Nanobody mutations against protein-L-isoaspartate O-methyltransferase

The starting design is a nanobody (VHH) that sits against its target, a protein-L-isoaspartate O-methyltransferase from Bacillota, using all three CDR loops and part of its framework. Structures and changes in binding here are predictions, not measurements.

Target (possibly one domain of the protein): MRSAGEKKLYRFFKNLDRSLFIDNEYKAYAHIDSALPIGHGQTISQPSLVYTMTLRLELNKELKVLEVGTGSGYQTAFLAEFAGEVYTVERIEELSIKAKQRLESLGYRNIFYKIGDGSMGWQEHQPFDRIIVTAAAVRIPDPLLGQLKPGGKMIIPVGSRGIQNLLLINKDQNGRITSEALEPVLFVELKGSYGWSKDYDMENP

Starting nanobody: QVQLQESGGGLVQPGGSLRLSCAASGTIFSLRFTGWYRQAPGKERELVASILPFGKIIYAESVEGRFTISRDNVKNTLYLQMNSLKPEDTAMYYCRDDDSESWGQGTQVTVSS

Modelled complex:
């Protein structure tokens, strides 16, 4: 039995047309429950995974959320629908501009956009109640842990280039960090100062 | 950058078969997204078949059941087995590695009686 909040999320999930976020030859395949390429070496996330990540963040309209990796804006729409404010960082300017246009056309007014290094978070607006990272890291970036409020949650893929585990990170009221592995995933690399190192990439192609 | 070379095209009668190959050099194919596209004269390039993450495969509706995409990671080669060919399958066929955004130069497939 799903809670009332979970039922609303499921209805939104079923009704949001992923094809609105795809401009290439994969648009006709938006219904497929898989990540799809969107250009620039980036992907739009698997719909069922977006649902799971949103659900496990436990969102409500009082919460301030950081998203690292705006991408297509598909995950961002879920955050904006259920959170109070969404701060989203995208390294690739063209993706950020397009995501903003899509999300504004859908009527969202609670999203704040930054083009930059998401592995450093968004220091000017810290702390955040929730953090979601939509790119894979070798380890959890220290700036993101620091920007997470006591009592906050973070969802982040962590692992190697070939496969990662999606982690749910909880910070308790005393600042203690616990983690739970949710499922194996395959995300694009998190780039930036606290992302994948050059040496790691050369040794693990 | 991945360098891609298609082969295996040609002239074939309706109902015939062809097997396209795409050899990659330099580096291996991406684990996530590789596929075949085609472009007929005067038409936009369209996706024919793609191998997605975790081995999921998609086909264009027009070719489903007739075409089979596969990849040999040892030979670093992508294949498209095309059976029951129809005149509307006539096009230049391209392979692509979506992560590196590399295209091959194409191989012509012509289906005519």
């Amino acid at each position: 039995m799903r809670s009332a909040g979970e039922k609303k999320l499921y209805r939104f999930f079923k009704n949001l047309d992923r094809s609105l976020f795809i401009d290439n030859e994969y648009k006709a395949y938006a219904h497929i429950d898989s990540a799809l390429p969107i250009g620039h070496g980036q992907t739009i996330s698997q719909p069922s995974l977006v649902y799971t990540m949103t659900l496990r963040l436990e969102l409500n309209k009082e919460l301030k959320v950081l998203e690292v990796g705006t991408g297509s804006g598909y995950q961002t729409a879920f955050l904006a629908e259920f959170a109070g404010e969404v701060y989203t960082v995208e390294r690739i300017e063209e993706l950020s501009i397009k995501a903003k246009q899509r999300l504004e056309s859908l009527g969202y007014r609670n999203i704040f956009y930054k083009i930059g290094d998401g592995s450093m978070g968004w220091q000017e607006h810290q702390p955040f109640d929730r953090i979601i990272v939509t790119a894979a890291a070798v380890r959890i970036p220290d700036p993101l842990l620091g920007q997470l409020k006591p009592g906050g949650k973070m969802i982040i893929p962590v692992g190697s280039r070939g496969i990662q585990n999606l982690l749910l990170i909880n910070k308790d009221q005393n600042g203690r960090i616990t983690s739970e592995a949710l499922e194996p995933v395959l995300f694009v690399e998190l780039k930036g100062s606290y992302g994948w190192s050059k040496d790691y990439d050369m040794e693990n192609p | 950058q991945v360098q891609l070379q298609e082969s295996g095209g040609g002239l074939v009668q309706p109902g015939g078969s062809l097997r396209l190959s795409c050899a990659a050099s330099g580096t291996i194919f991406s684990l996530r997204f590789t596929g075949w596209y085609r472009q007929a004269p005067g038409k936009e390039r369209e996706l024919v078949a793609s191998i997605l993450p975790f081995g999921k495969i998609i086909y264009a509706e027009s070719v489903e059941g007739r075409f089979t995409i596969s990849r040999d990671n040892v030979k670093n080669t992508l294949y498209l087995q095309m059976n029951s060919l129809k005149p509307e399958d006539t096009a230049m066929y391209y392979c692509r590695d979506d992560d590196s955004e590399s295209w091959g130069q194409g191989t012509q497939v012509t289906v005519s009686s």

Numbering is sequential along each chain, with no antibody scheme. The nanobody's Leu47, Ser50, Ile58 and Asp98 gather around target Tyr26, with Ser50 and Asp98 hydrogen bonding to it. Nanobody Phe33 and Leu52 cover the strand around target Leu36, while Phe54 rests on target Ile163, Val185 and Leu186. Each round mutates the incumbent, the best design so far, and is compared with it.

Round 1 tries Ile58→Trp in CDR2, where isoleucine lies against target Tyr26, Tyr29 and Ile32. Predicted binding is much weaker. The model cannot place the variant reliably, perhaps because the indole is too bulky for this patch.

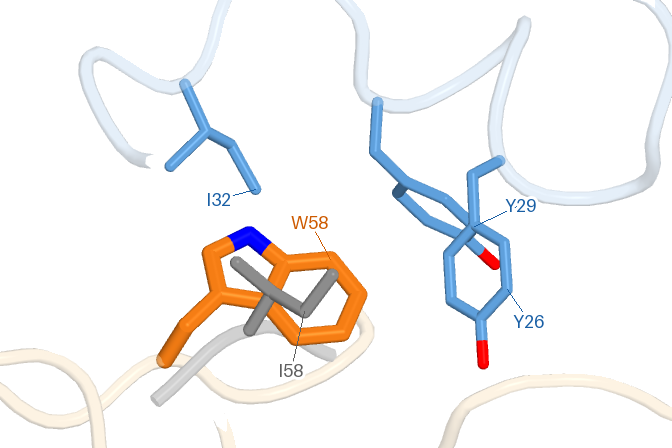
Ile58→Trp beside target Tyr26, Tyr29 and Ile32, with the old side chain gray, the new one orange and target residues blue. In every panel, a dashed line is a polar contact in that particular model; the discussion ignores those that don't recur across predictions.

Round 2 makes Leu52→Asn, changing a CDR2 residue that rests on target Leu36. It comes out far behind in the prediction. No dependable binding arrangement emerges; a short polar amide is probably a poor partner for the target's leucine.

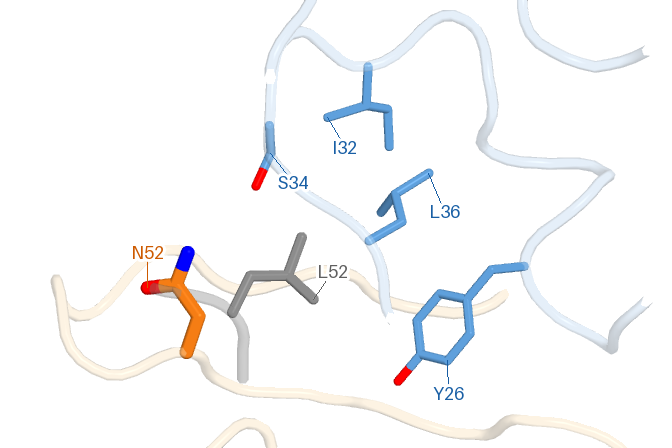
Leu52→Asn with target Tyr26, Ile32, Ser34 and Leu36.

In round 3, Phe33→Trp enlarges the CDR1 ring that covers target Ala35, Leu36, Pro37 and Thr43. The mutation is predicted to be severely damaging. The nanobody's placement becomes uncertain, suggesting that the site has little room for a fused ring.

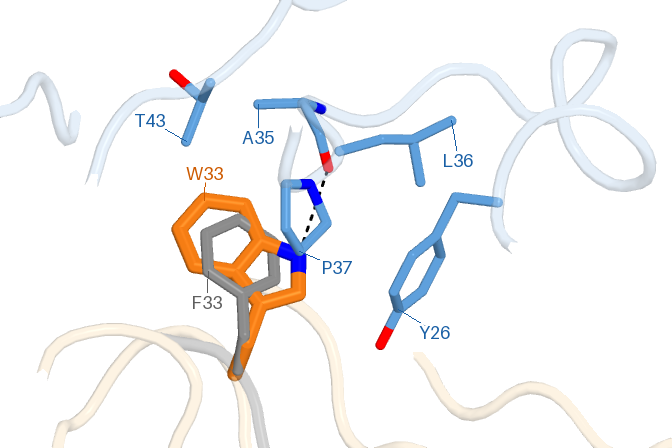
Phe33→Trp among target Tyr26, Ala35, Leu36, Pro37 and Thr43.

Round 4 tests Leu31→Phe in CDR1, where leucine only grazes target Gly162. Predicted binding is essentially unchanged, and the starting design stays. The ring finds no lasting contact, so its extra hydrophobic surface seems to go unused.

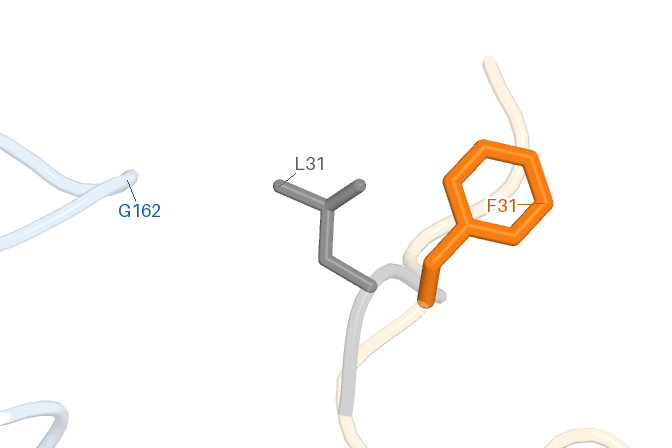
Leu31→Phe near target Gly162.

Round 5 brings Arg32→Val, replacing a CDR1 side chain that reaches target Leu186 and Val188. This is predicted to weaken binding. Valine loses touch with the target, although nanobody Leu31 now meets target Arg161 and nanobody Leu52 meets target Ser34. Arginine's long aliphatic stem may span a gap that valine cannot.

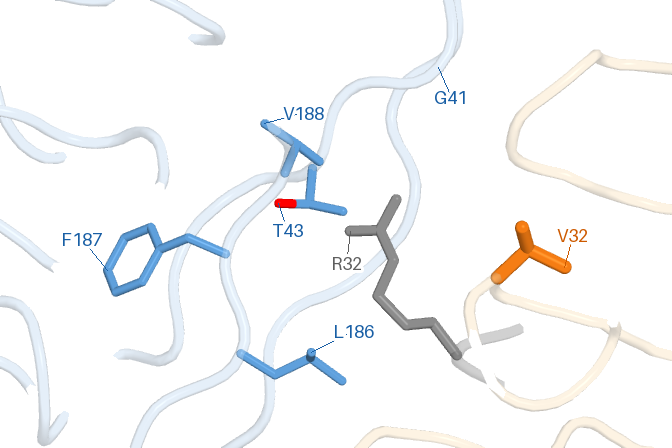
Arg32→Val with target Gly41, Thr43, Leu186, Phe187 and Val188.

Round 6 tries Leu31→Met, again replacing the leucine that brushes target Gly162. The mutation is predicted to be tolerated, without displacing the incumbent. Methionine is more flexible but also settles on nothing, as might be expected at the interface's edge.

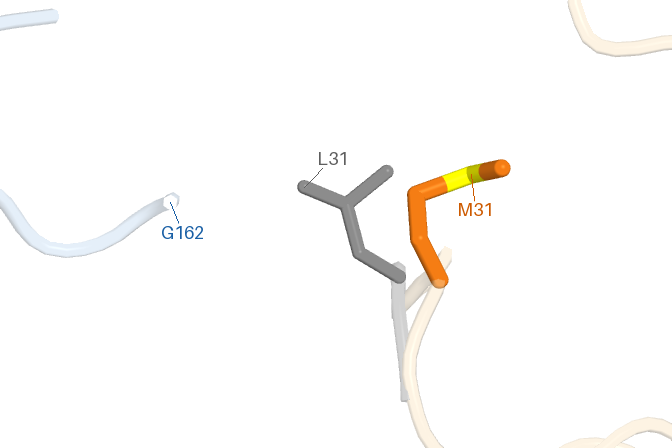
Leu31→Met near target Gly162.

In round 7, Leu31→Asn puts a polar group in place of that same leucine beside target Gly162. It comes out ahead in the prediction and becomes the incumbent. Asparagine has no persistent target contact either, so the contacts do not explain the gain. An effect on the loop's shape or solvation is possible.

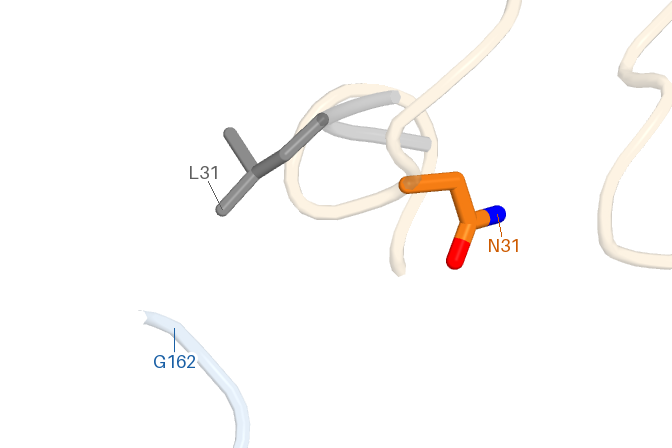
Leu31→Asn near target Gly162.

Round 8 makes Ile58→Val, trimming a carbon from the side chain that meets target Tyr26, Tyr29 and Ile32. The variant is far inferior by the score. Valine keeps Tyr29 and Ile32 but no longer reaches Tyr26. The fit may be looser, though that contact alone need not account for so large a drop.

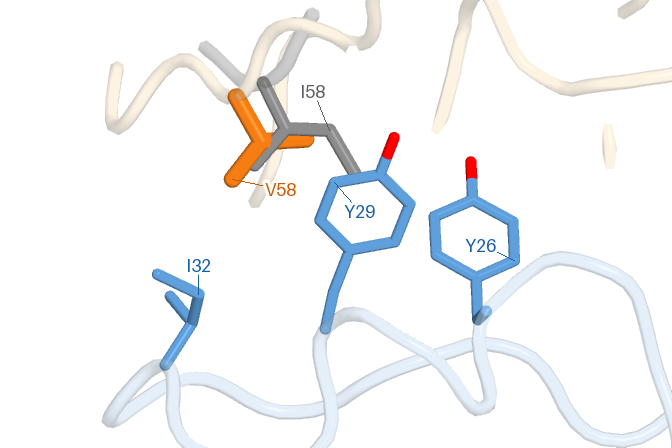
Ile58→Val beside target Tyr26, Tyr29 and Ile32.

Round 9 tests Pro53→Gln in CDR2, where the incumbent's proline leans on target Leu186. The mutation is predicted to strengthen binding and is carried forward with Asn31. Glutamine stays against Leu186 and also hydrogen bonds to its backbone, which proline cannot do. That bond probably outweighs the accompanying loss of packing between nanobody Glu101 and target His40.

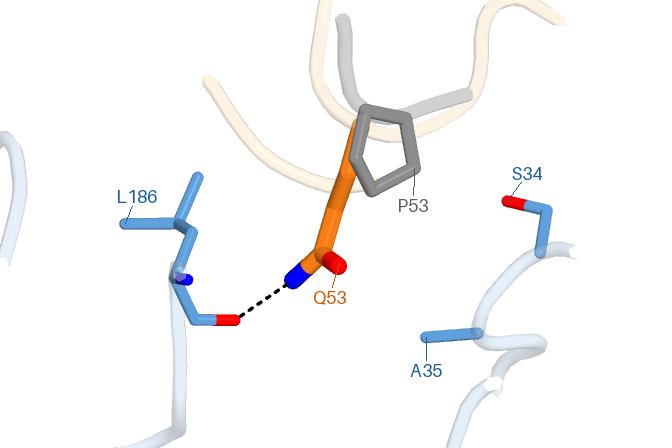
Pro53→Gln with target Ser34, Ala35 and Leu186.

Round 10 brings Glu101→Asn in CDR3, where glutamate touches target Gly39 and hydrogen bonds to the backbone of target His40. The variant comes out about level in the prediction, and Glu101 is retained. The shorter asparagine holds neither contact, which suggests they contribute little.

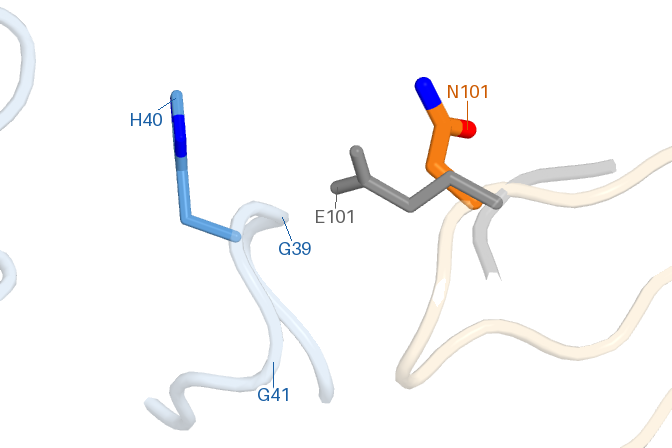
Glu101→Asn beside target Gly39, His40 and Gly41.

In round 11, Thr34→Val alters a CDR1 residue with no consistent target contact. Predicted binding stays about the same, as the incumbent does. Valine also stays clear of the target, so exchanging a hydroxyl for a methyl here probably leaves the interface alone.

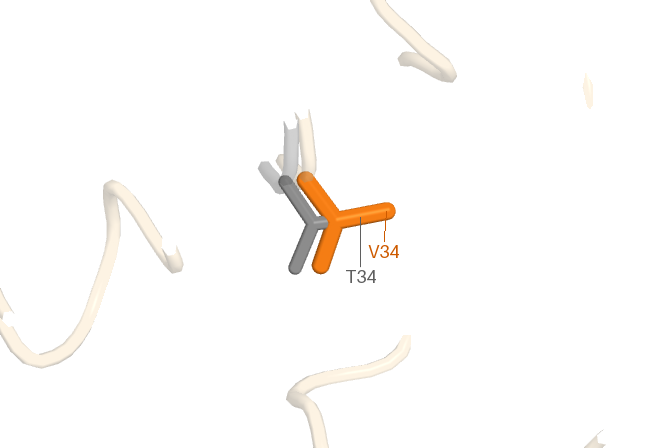
Thr34→Val, with no target residue near enough to draw.

Round 12 tries Ile58→Asn, replacing the hydrocarbon against target Tyr26, Tyr29 and Ile32 with an amide. It is predicted to weaken binding sharply. The model offers no trustworthy placement, plausibly because this largely nonpolar patch cannot repay the cost of stripping water from an amide.

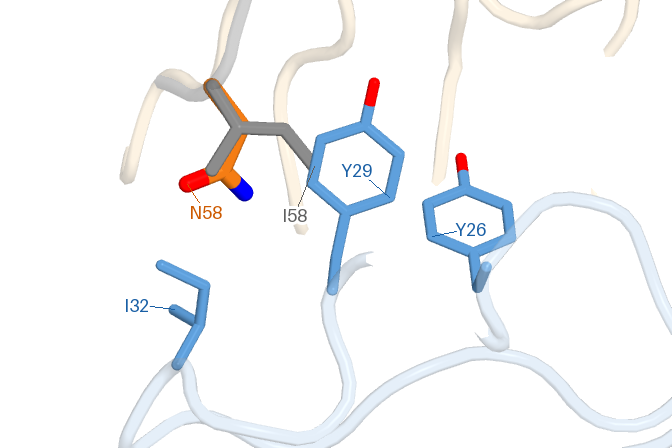
Ile58→Asn, laid onto the earlier design's pose, beside target Tyr26, Tyr29 and Ile32.

Round 13 makes Leu52→Phe at the nanobody's contact with target Leu36. Predicted binding is far weaker. The ring touches both Leu36 and Ser34, but nanobody Gln53 loses its bond to target Leu186, Phe54 leaves target Ile163, and Ile58 leaves target Ile32. The added bulk appears to push CDR2 out of position. Taken with the asparagine result, this suggests that both size and nonpolar character matter here.

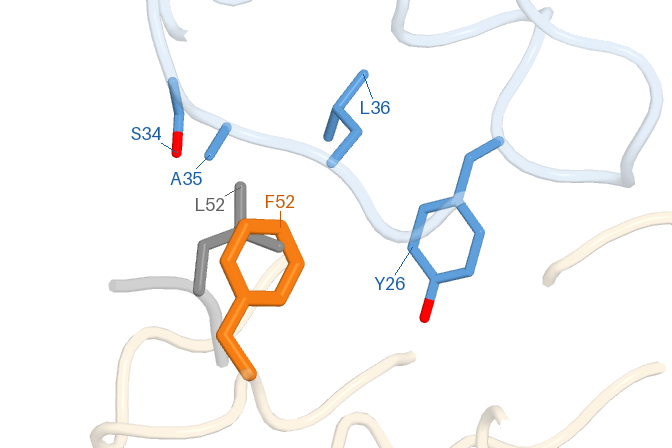
Leu52→Phe with target Tyr26, Ser34, Ala35 and Leu36.

Round 14 tests Phe33→Val, removing the ring that spans target Ala35, Leu36, Pro37 and Thr43. It comes out behind in the prediction. Valine reaches only Pro37, so it seems to underfill a site that tryptophan may overfill.

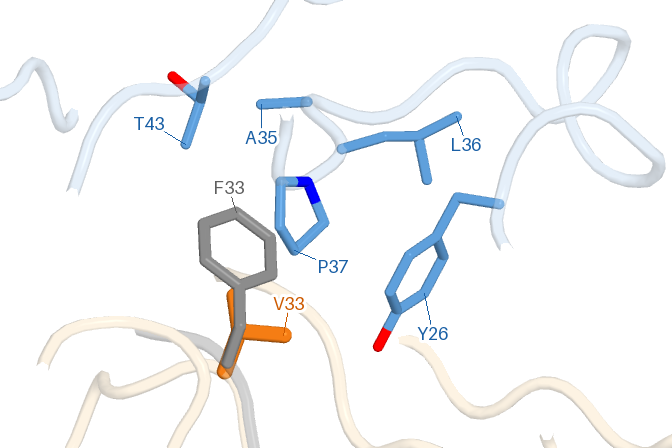
Phe33→Val among target Tyr26, Ala35, Leu36, Pro37 and Thr43.

Round 15 brings Ile58→Pro at the position facing target Tyr26, Tyr29 and Ile32. The mutation is predicted to be tolerated, with no clear gain, so Ile58 remains. Like valine, proline keeps only Tyr29 and Ile32, but here its neighbors adjust. Nanobody Leu47 gains contact with target Glu25 and hydrogen bonds through its own backbone to target Tyr29. Nanobody Lys56 trades packing against target Ile32 for a bond to the backbone of target Asp33. These additions may compensate in a way not seen with valine.

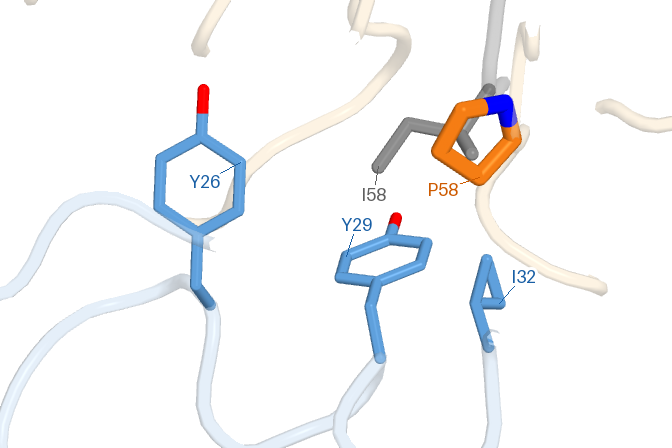
Ile58→Pro beside target Tyr26, Tyr29 and Ile32.

In round 16, Asp98→Glu lengthens a CDR3 side chain that, in the incumbent, touches only target Pro37. The mutation is predicted to be advantageous and is kept. Glutamate holds on to Pro37, lies against target Tyr26 and restores the hydrogen bond to it that Asp98 had at the start. The extra methylene likely supplies the reach. Nanobody Glu101 loses its bond to the backbone of target His40, apparently at little cost.

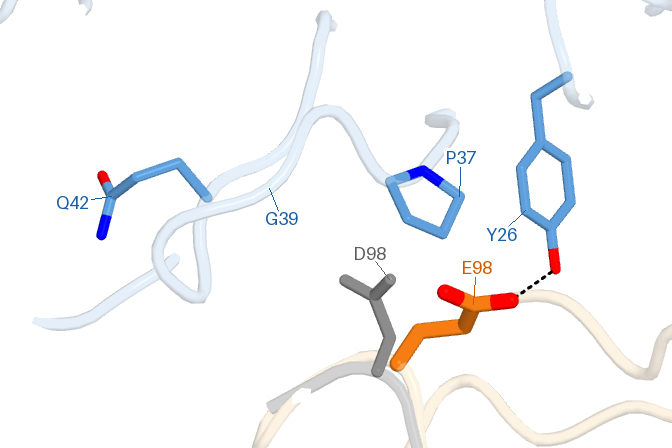
Asp98→Glu with target Tyr26, Pro37, Gly39 and Gln42.

The best design overall combines Leu31→Asn, Pro53→Gln and Asp98→Glu. Its predicted binding is much stronger than the starting design's, and its interface is modelled with confidence.

Final nanobody: QVQLQESGGGLVQPGGSLRLSCAASGTIFSNRFTGWYRQAPGKERELVASILQFGKIIYAESVEGRFTISRDNVKNTLYLQMNSLKPEDTAMYYCRDEDSESWGQGTQVTVSS

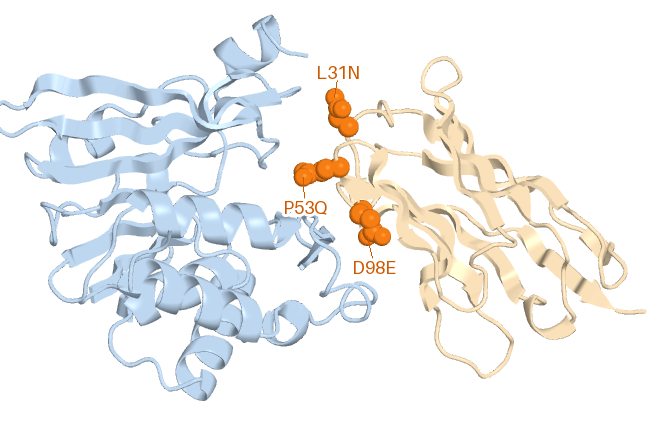
The whole final complex, with the target pale blue, the nanobody pale orange and side chains that differ from the start as orange spheres.

Against this target, the predictions favor a closely fitted nonpolar core in the nanobody: Phe33 over the strand around target Pro37, Leu52 against target Leu36, and Ile58 against target Tyr26, Tyr29 and Ile32. They disfavor larger rings at all three positions, asparagine at 52 or 58, and valine at 33 or 58. Proline at 58 is the only tolerated replacement among those tried in this core.

Around it, the predictions favor polar side chains long enough to pack and hydrogen bond at once, namely Gln53 at target Leu186 and Glu98 at target Tyr26. They also prefer asparagine to the hydrophobic residues tried at 31, for unclear reasons, and arginine to valine at 32, although Arg32 is not among the final design's steady contacts. Nanobody Tyr37, Leu47, Ser50 and Phe54 keep their contacts but are never varied, so their importance is untested. Positions 34 and 101 appear to matter little.